# Antibody Fv variants against a Cro/Cl family transcriptional regulator

The target is a Cro/Cl family transcriptional regulator: MTQRLKLKDYADRFGQTKAASDLGVYQSAIFKAINSKRNITVTVHEDGSVSAEELKPFPSNRRDSQAA

The starting Fv, with VH and VL each numbered sequentially: VH: QVQLVQSGAEVKKPGSSVKVSCKASGGTLHLYIVHWVRQAPGQGLEWIGRIFQDFGWINYNQKFKGRATITADKSTSTAYMELSSLRSEDTAVYYCARIESLRHYTLGYWGQGTLVTVSS VL: QIQLTQSPSSLSASVGDRVTITCSASSSVKYIYWYQQKPGKAPKAWIYYTDKLESGVPSRFSGSGSGTDYTLTISSLQPEDFATYYCQQLEGATWTFGGGTKVEIK

The two are predicted to dock like this:
């Protein structure tokens, strides 16, 4: 029964104010994260609790590196 | 502030059913998990089950599975709990309660309670 | 299903006393939640995440514990603290309440 939604989809469905309350952040943080298109997935767990994870590129600023 | 208003007290005969309603102000009950809890006279709190209407999640305490039916109506912002095959030990005050949020997951909003008396 | 056992089931104490209520889980839980209920009223959320006070709860209340053993403490009992206190756990999709502890003021 675990549900996984992108942050934008979660906020569109539940509202940004409720999304902020559910995730323990200010509404402005939700607005900024969505507008910046951050890759955040919200998980609603079987017990009804919520968590969120962000996938970020590694390394964040690509430079040529010695492969070997 | 959210208010949860429950239907009035009921007197029922053994073997019958009761359906208790719980209406939320503001019209957004479907976005929250709603729990049903009962309390027999002089006794503690007993969890019956819950509904998260927007995801279609319904869970019951195993003790009540097969007798309890929890539903909700989005258009009226109302949750329902129906208990069938009533016995005298089902005499209790029945509460609906809503969580604060999915992070602050306590039952922050409670209805006033509905007394259901089962007697012949 | 995790069972919660509260102790004592009831107690009498004087204004100003330190009161400790215990809640023991049949297996380890991450958090315990506490509710206060006064006669004829619905329960009120009181302590969440084991040790955090709900808004408006007096600072004389505290919660502690981990694993299977949890406590609610009132550092200096006041007349308005007459109530029954319930612990609760919410591991998984199934919720349980403790049997309650009735606090009476002498």
């Amino acid at each position: 029964m675990t549900q996984r939604l992108k942050l934008k989809d979660y906020a569109d469905r539940f509202g940004q104010t409720k999304a902020a309350s559910d995730l323990g952040v200010y509404q402005s943080a939700i607005f900024k994260a969505i507008n910046s298109k951050r890759n955040i997935t919200v998980t609603v767990h079987e017990d009804g609790s919520v968590s969120a994870e962000e996938l970020k590129p590694f390394p964040s600023n690509r430079r040529d590196s010695q492969a070997a | 502030q959210v208010q949860l208003v429950q239907s009035g007290a009921e007197v029922k005969k053994p073997g019958s059913s009761v359906k208790v309603s719980c209406k939320a102000s503001g019209g957004t009950l479907h976005l929250y998990i709603v729990h049903w809890v009962r309390q027999a006279p002089g006794q503690g709190l007993e969890w019956i089950g819950r509904i998260f209407q927007d995801f279609g999640w319904i869970n019951y305490n195993q003790k009540f599975k097969g007798r309890a039916t929890i539903t909700a109506d989005k258009s009226t912002s109302t949750a329902y709990m129906e208990l069938s095959s009533l016995r005298s030990e089902d005499t209790a005050v029945y509460y609906c309660a809503r969580i604060e949020s999915l992070r602050h997951y306590t039952l922050g909003y409670w209805g006033q309670g509905t007394l259901v008396t089962v007697s012949s | 299903q995790i069972q919660l056992t509260q102790s004592p089931s009831s107690l009498s104490a004087s204004v100003g006393d330190r009161v400790t209520i215990t809640c023991s889980a049949s297996s380890s839980v991450k958090y315990i939640y506490w509710y206060q209920q006064k006669p004829g009223k619905a329960p009120k959320a009181w302590i969440y995440y084991t040790d955090k006070l709900e808004s408006g709860v007096p600072s004389r209340f505290s919660g502690s514990g981990s694993g299977t053993d949890y406590t609610l403490t009132i550092s200096s009992l006041q007349p308005e603290d007459f109530a029954t206190y319930y612990c609760q756990q919410l591991e998984g999709a199934t919720w349980t309440f403790g049997g309650g502890t009735k606090v009476e003021i002498k």

Every structure and binding outcome described here is a computed prediction, and none comes from an experiment.

## CDR-H2 and CDR-L3

What happens on changing VH phenylalanine 55 to arginine?

The mutant is predicted to bind far worse than its parent, the starting design. VH Phe55 lies against target Gln3, Leu5, Arg13, Phe14 and Val44, whereas the arginine mutant cannot be placed reliably on the target. A positive charge probably suits neither this largely nonpolar patch nor target Arg13, and Phe55 stays.

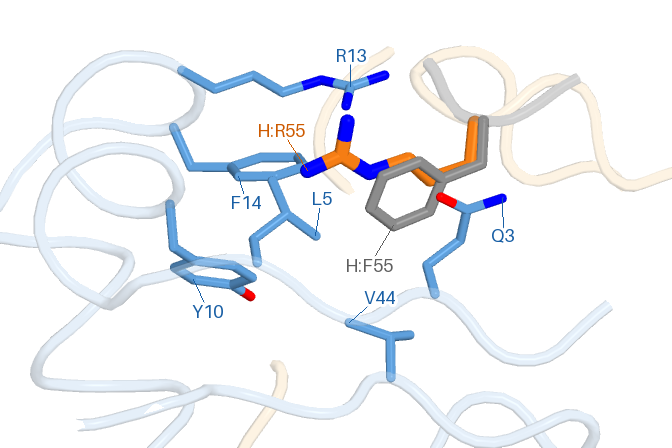
VH phenylalanine 55 (gray) to arginine (orange), overlaid on the parent's pose, with target Gln3, Leu5, Tyr10, Arg13, Phe14 and Val44 in blue. These views use one predicted model apiece and draw its polar contacts as dashes; the text follows the consensus of the predictions, so the two can differ.

How does the design fare with VL glycine 92 to tyrosine?

The calculation strongly disfavors it. VL Gly92 only grazes target Asp47, and the mutant has no dependable modelled complex. There may be no room for a ring, or the loop may need glycine's flexibility. The edit is dropped.

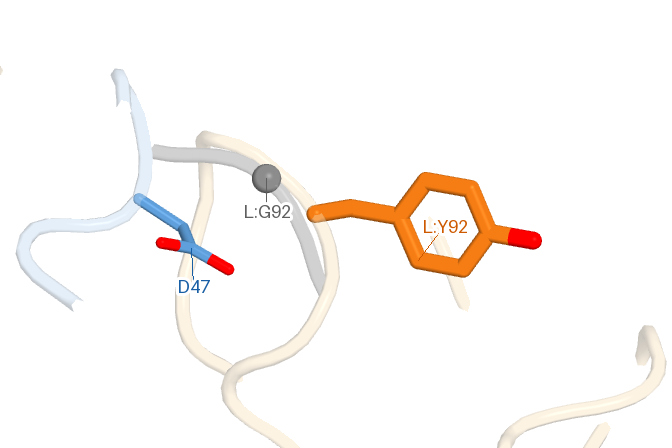
VL glycine 92 to tyrosine, overlaid on the parent's pose beside target Asp47.

What does VH tryptophan 57 to valine do?

It is predicted to impair binding, so the parent stands. VH Trp57 hydrogen-bonds to the backbone of target Met1 and spreads across Met1, Thr2, Gln3, Val44 and His45. The mutant's placement is uncertain, but valine has neither the indole's breadth nor its hydrogen-bond donor, which plausibly explains the loss.

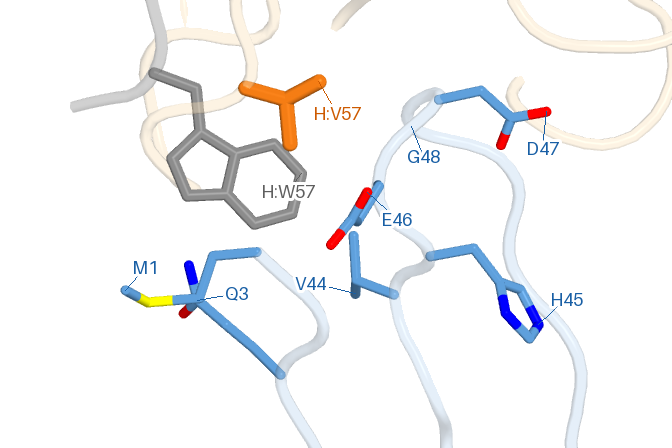
VH tryptophan 57 to valine, with target Met1, Gln3 and Val44 through Gly48.

## CDR-H1 and CDR-H3

What follows from VH tyrosine 32 to arginine?

This mutant is expected to be a much weaker binder and is set aside. VH Tyr32 rests against target Lys18, while arginine yields no trustworthy arrangement. An aromatic ring can lie comfortably along a lysine, where another positive charge would likely be repelled.

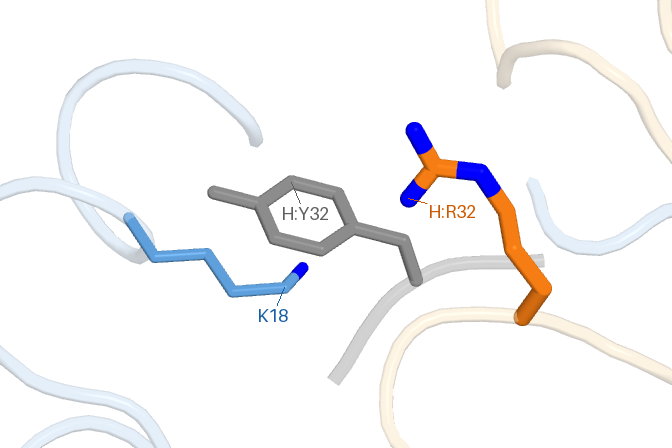
VH tyrosine 32 to arginine, next to target Lys18.

How does VH leucine 102 to tyrosine compare with the parent?

By the model, it is far less likely to bind. VH Leu102 hydrogen-bonds through its backbone to target Asp22 and nestles against Asp22, Val44 and Val50. The mutant's contacts are uncertain, though a longer, rigid side chain could push the loop out of position. Leucine stays.

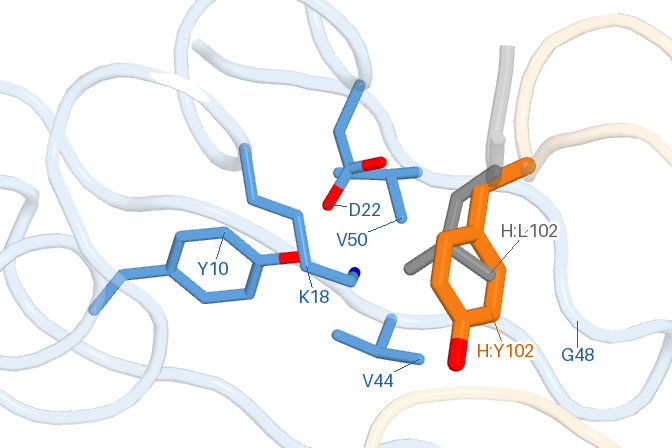
VH leucine 102 to tyrosine, among target Tyr10, Lys18, Asp22, Val44, Gly48 and Val50.

And VH leucine 102 to tryptophan?

It is predicted to bind worse and is not kept. No reliable geometry replaces leucine's fit against target Asp22, Val44 and Val50. Crowding is again plausible, although size cannot be the whole explanation, since the larger tryptophan costs less than tyrosine.

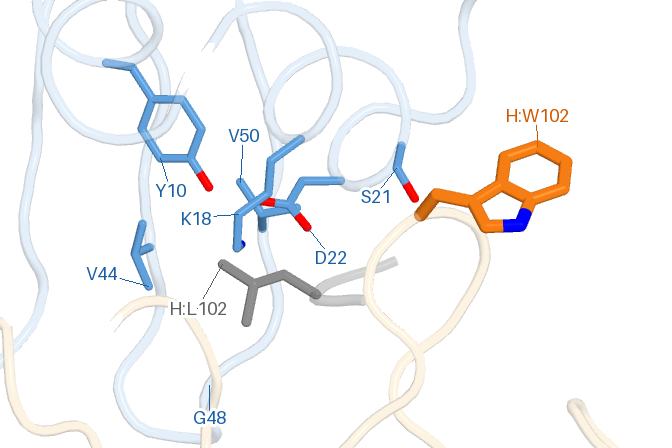
VH leucine 102 to tryptophan, overlaid on the parent's pose near target Lys18, Asp22, Val44 and Val50.

## CDR-L3 and CDR-H3

What is the effect of VL alanine 93 to serine?

Predicted binding is about the same, and the parent is retained. VL Ala93 brushes target Glu46 and Asp47, while serine makes no consistent contact. Elsewhere, VH Arg50 gains contact with target Asp47 and VH Trp57 with target Glu46, while VH Phe52 leaves target Phe14. Alanine seems to contribute little at this edge.

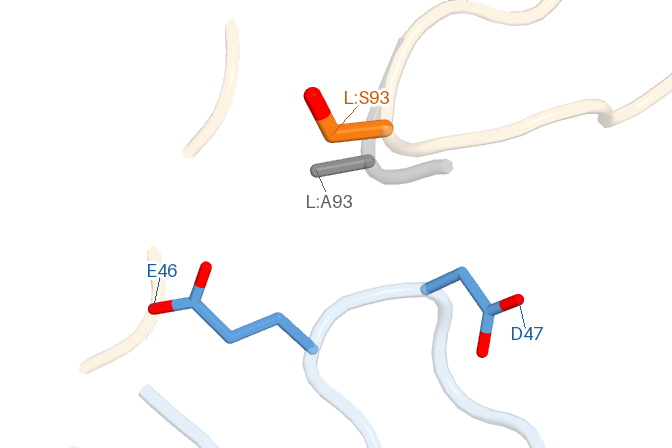
VL alanine 93 to serine, beside target Glu46 and Asp47.

What comes of VH arginine 103 to asparagine?

The calculation finds little difference, so arginine stays. VH Arg103 touches target Asp22 and Gly24, with a backbone-to-backbone hydrogen bond to Asp22. Asparagine loses the bond but keeps that packing and adds target Leu23. VH Arg50, Phe52 and Trp57 shift their contacts as in the preceding mutant. A positive charge appears dispensable here.

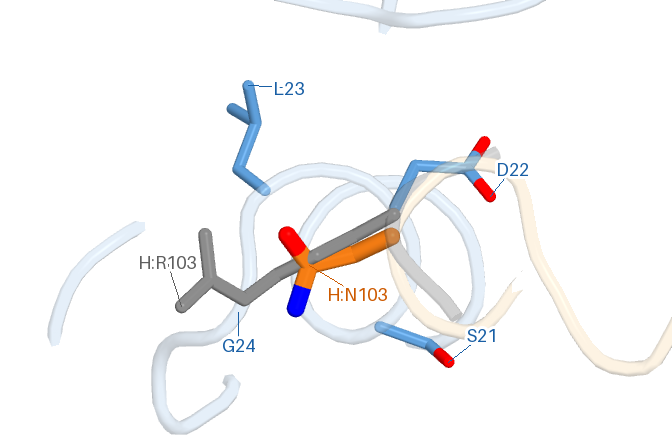
VH arginine 103 to asparagine, with target Ser21, Asp22, Leu23 and Gly24.

## CDR-H2 and CDR-H1

What does VH arginine 50 to asparagine bring?

The mutant is expected to be a weaker binder and is dropped. VH Arg50 hydrogen-bonds to the backbone of target Glu46 and Asp47. Asparagine can also donate hydrogen bonds but is probably too short to reach, although the mutant's placement is too doubtful to confirm this.

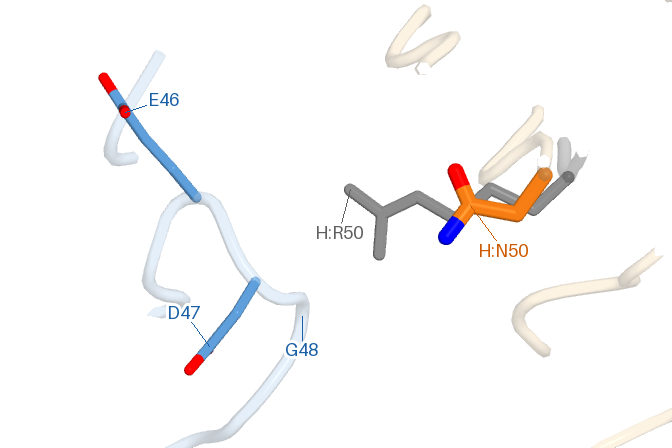
VH arginine 50 to asparagine, with target Glu46, Asp47 and Gly48.

How does VH tyrosine 32 to glutamate fare?

It is disfavored by the calculation. Glutamate could in principle pair with target Lys18, but no convincing complex emerges to replace the tyrosine's packing. Both charges do worse here, the negative one less severely, which suggests that the ring's surface matters more than a possible salt bridge. VH Tyr32 remains.

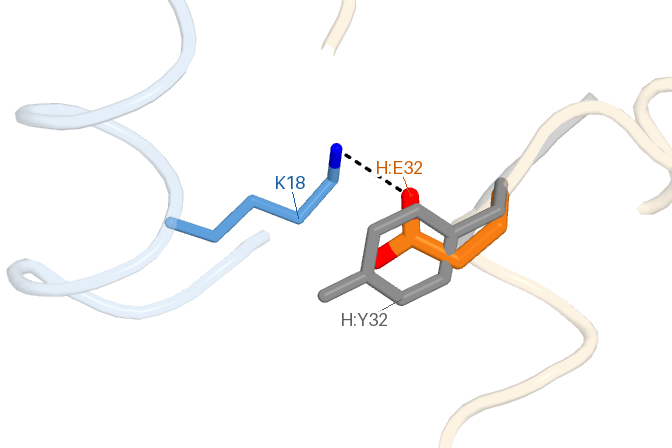
VH tyrosine 32 to glutamate, next to target Lys18.

What about VH phenylalanine 55 to leucine?

By the model, this mutant is far less likely to bind, and the parent stands. Where the ring spans target Gln3, Leu5, Arg13, Phe14 and Val44, leucine gives no dependable fit. Taken with the arginine mutant, this suggests that the patch needs the size and flat shape of phenylalanine as well as its hydrophobicity.

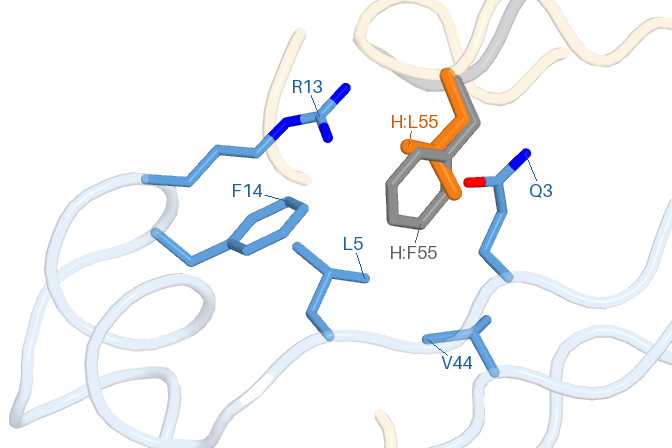
VH phenylalanine 55 to leucine, overlaid on the parent's pose with target Gln3, Leu5, Arg13, Phe14 and Val44.

What happens with VH leucine 31 to tyrosine?

The edit is predicted to impair binding and is left behind. VH Leu31 sits against target Phe14 and Lys18, and its backbone hydrogen-bonds to that lysine. The mutant's position is unresolved, but the bulkier ring may disturb both the packing and the bond.

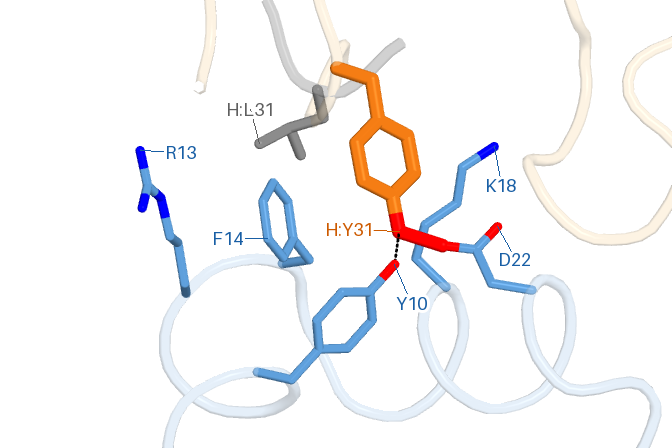
VH leucine 31 to tyrosine, with target Tyr10, Arg13, Phe14, Lys18 and Asp22.

What does VH aspartate 54 to glutamate do?

The mutant is predicted to bind far better and becomes the parent. VH Asp54 forms a salt bridge with target Arg13, hydrogen-bonds to it through the backbone and touches target Phe14. Glutamate keeps the salt bridge and the Phe14 contact and now also lies against Arg13, though the backbone bond is absent in this model. Its extra methylene may let the charges pair more comfortably while adding contact surface.

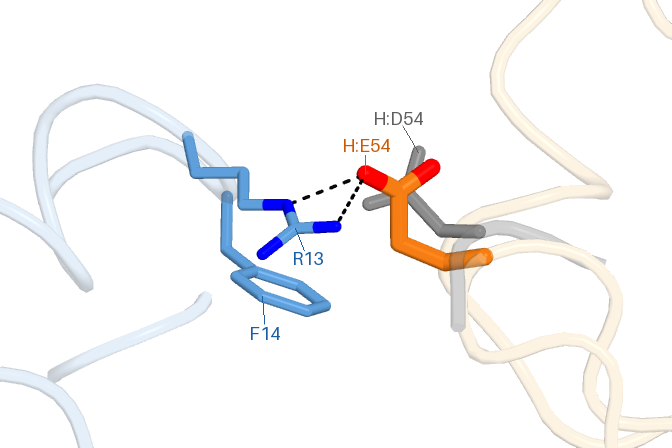
VH aspartate 54 to glutamate, with target Arg13 and Phe14.

## CDR-H3

How does VH tyrosine 105 to leucine compare with this parent?

The calculation favors it, and it is carried forward with VH Glu54. In the parent, VH Tyr105 hydrogen-bonds to the backbone of target Asp47 and touches Gly48 and Ser49. Leucine gives up the bond and fits against that whole stretch. Nearby, VH Arg103 gains a hydrogen bond to the backbone of target Ser21 as VH Ser101 loses contact with that residue. A close nonpolar fit may be worth more here than the hydroxyl's bond.

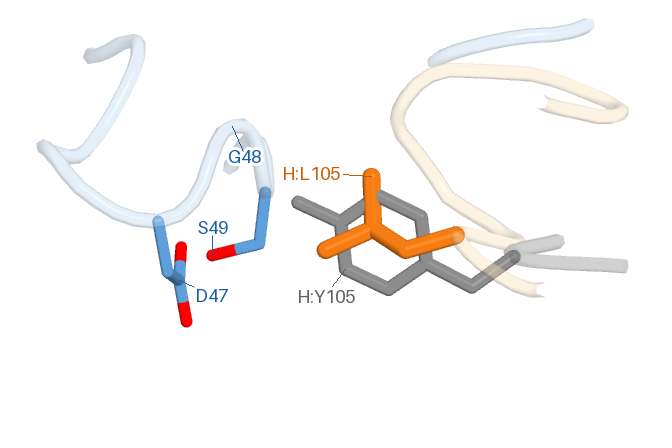
VH tyrosine 105 to leucine, with target Asp47, Gly48 and Ser49.

What does VH leucine 102 to tyrosine do alongside VH Glu54 and Leu105?

It is predicted to bind worse and is not adopted. In this parent, VH Leu102 touches target Asp22 and Val50, and its backbone hydrogen-bonds to Asp22 and to the backbone of Val50. Tyrosine extends the packing to target Lys18 and Gly48 but loses those bonds. The added surface apparently cannot make up for them.

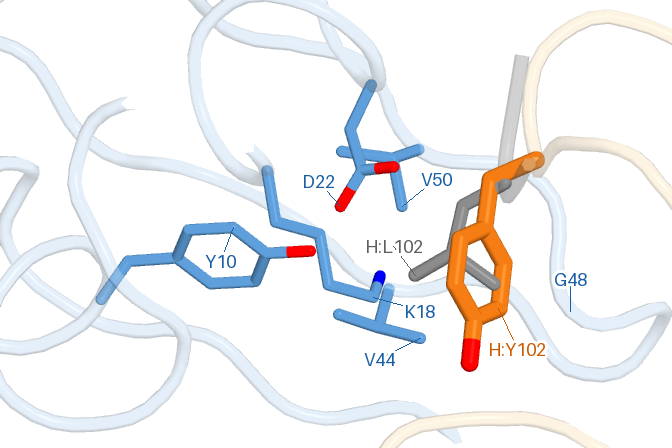
VH leucine 102 to tyrosine, with target Tyr10, Lys18, Asp22, Val44, Gly48 and Val50.

And VH leucine 102 to glycine?

This mutant is expected to be a stronger binder and becomes the parent. Glycine keeps the backbone hydrogen bonds to target Asp22 and Val50, while leucine's packing disappears, as does the bond from VH Arg103 to target Ser21. The contacts alone do not explain the gain. Glycine may relieve crowding or backbone strain, which would fit the poorer predictions for tyrosine and tryptophan.

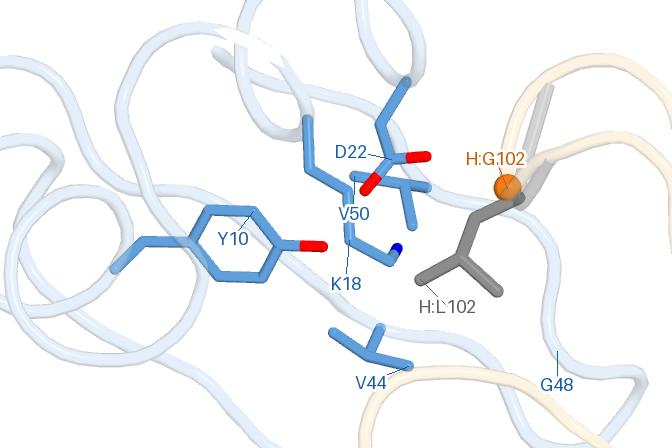
VH leucine 102 to glycine, among target Tyr10, Lys18, Asp22, Val44, Gly48 and Val50.

## CDR-H2 and CDR-H3

What follows from VH arginine 50 to isoleucine?

It is predicted to impair binding severely, so arginine stays. In the current parent, VH Arg50 hydrogen-bonds to the backbone of target Glu46. Isoleucine's side chain cannot do this, and the mutant has no reliable docking. Together with the asparagine mutant, this points to a need for both reach and a hydrogen-bond donor.

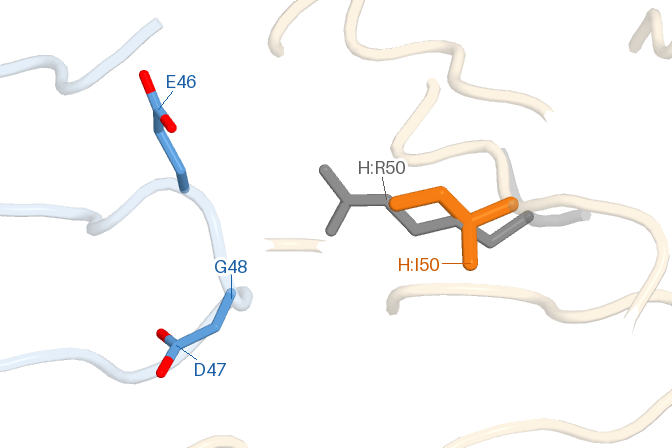
VH arginine 50 to isoleucine, with target Glu46, Asp47 and Gly48.

What is the effect of VH glycine 102 to arginine?

The calculation strongly disfavors it, and glycine is kept. VH Gly102 holds target Asp22 and Val50 through its backbone, while the mutant cannot be placed with any certainty. Arginine might have paired with that aspartate, but its bulk probably blocks the loop's close approach.

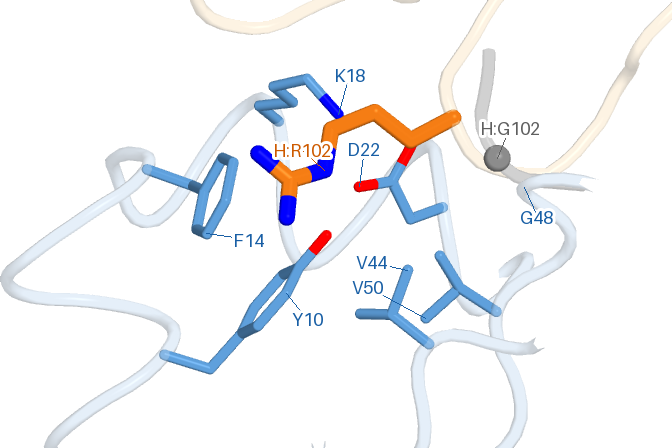
VH glycine 102 to arginine, overlaid on the parent's pose near target Phe14, Lys18, Asp22, Val44 and Val50.

## The whole interface

The best design combines VH aspartate 54 to glutamate, VH tyrosine 105 to leucine and VH leucine 102 to glycine. It is predicted to bind far better than the start, and its interface is modelled with confidence.

Its sequence is: VH: QVQLVQSGAEVKKPGSSVKVSCKASGGTLHLYIVHWVRQAPGQGLEWIGRIFQEFGWINYNQKFKGRATITADKSTSTAYMELSSLRSEDTAVYYCARIESGRHLTLGYWGQGTLVTVSS VL: QIQLTQSPSSLSASVGDRVTITCSASSSVKYIYWYQQKPGKAPKAWIYYTDKLESGVPSRFSGSGSGTDYTLTISSLQPEDFATYYCQQLEGATWTFGGGTKVEIK

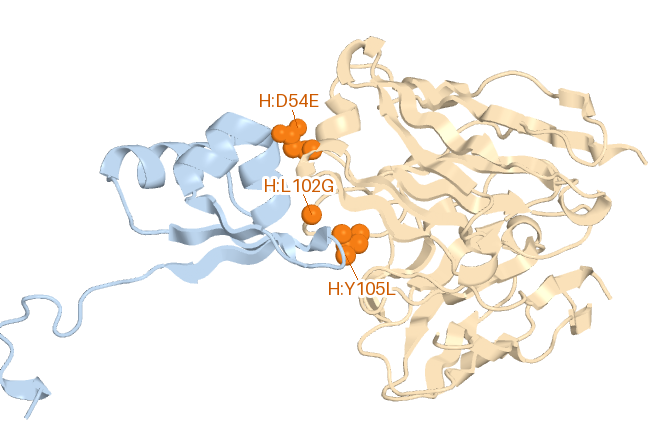
The whole final complex, with the target pale blue, the binder pale orange and the side chains that differ from the start as orange spheres.

What does this target want from a binder?

The predictions favor an interface carried almost entirely by VH. In CDR-H2 they favor broad aromatic side chains, with Phe55 on the patch around target Leu5, Phe14 and Val44, and VH Trp57 across the target's N-terminus. Long charged residues flank them, VH Glu54 pairing with target Arg13 and VH Arg50 reaching the backbone of target Glu46. In CDR-H1, Leu31 and Tyr32 are the preferred partners for target Lys18.

In CDR-H3, the calculation favors glycine at 102, whose backbone bonds to target Asp22 and Val50, and leucine at VH 105 against target Asp47 through Ser49. Asparagine at VH 103 and serine at VL 93 make little predicted difference in the starting design.

The predictions argue against bulky side chains at VH 102, tyrosine at VH 31 or VL 92, and either charge at VH 32. They also disfavor giving up the rings at VH 55 and 57 or the long hydrogen-bond donor at VH 50.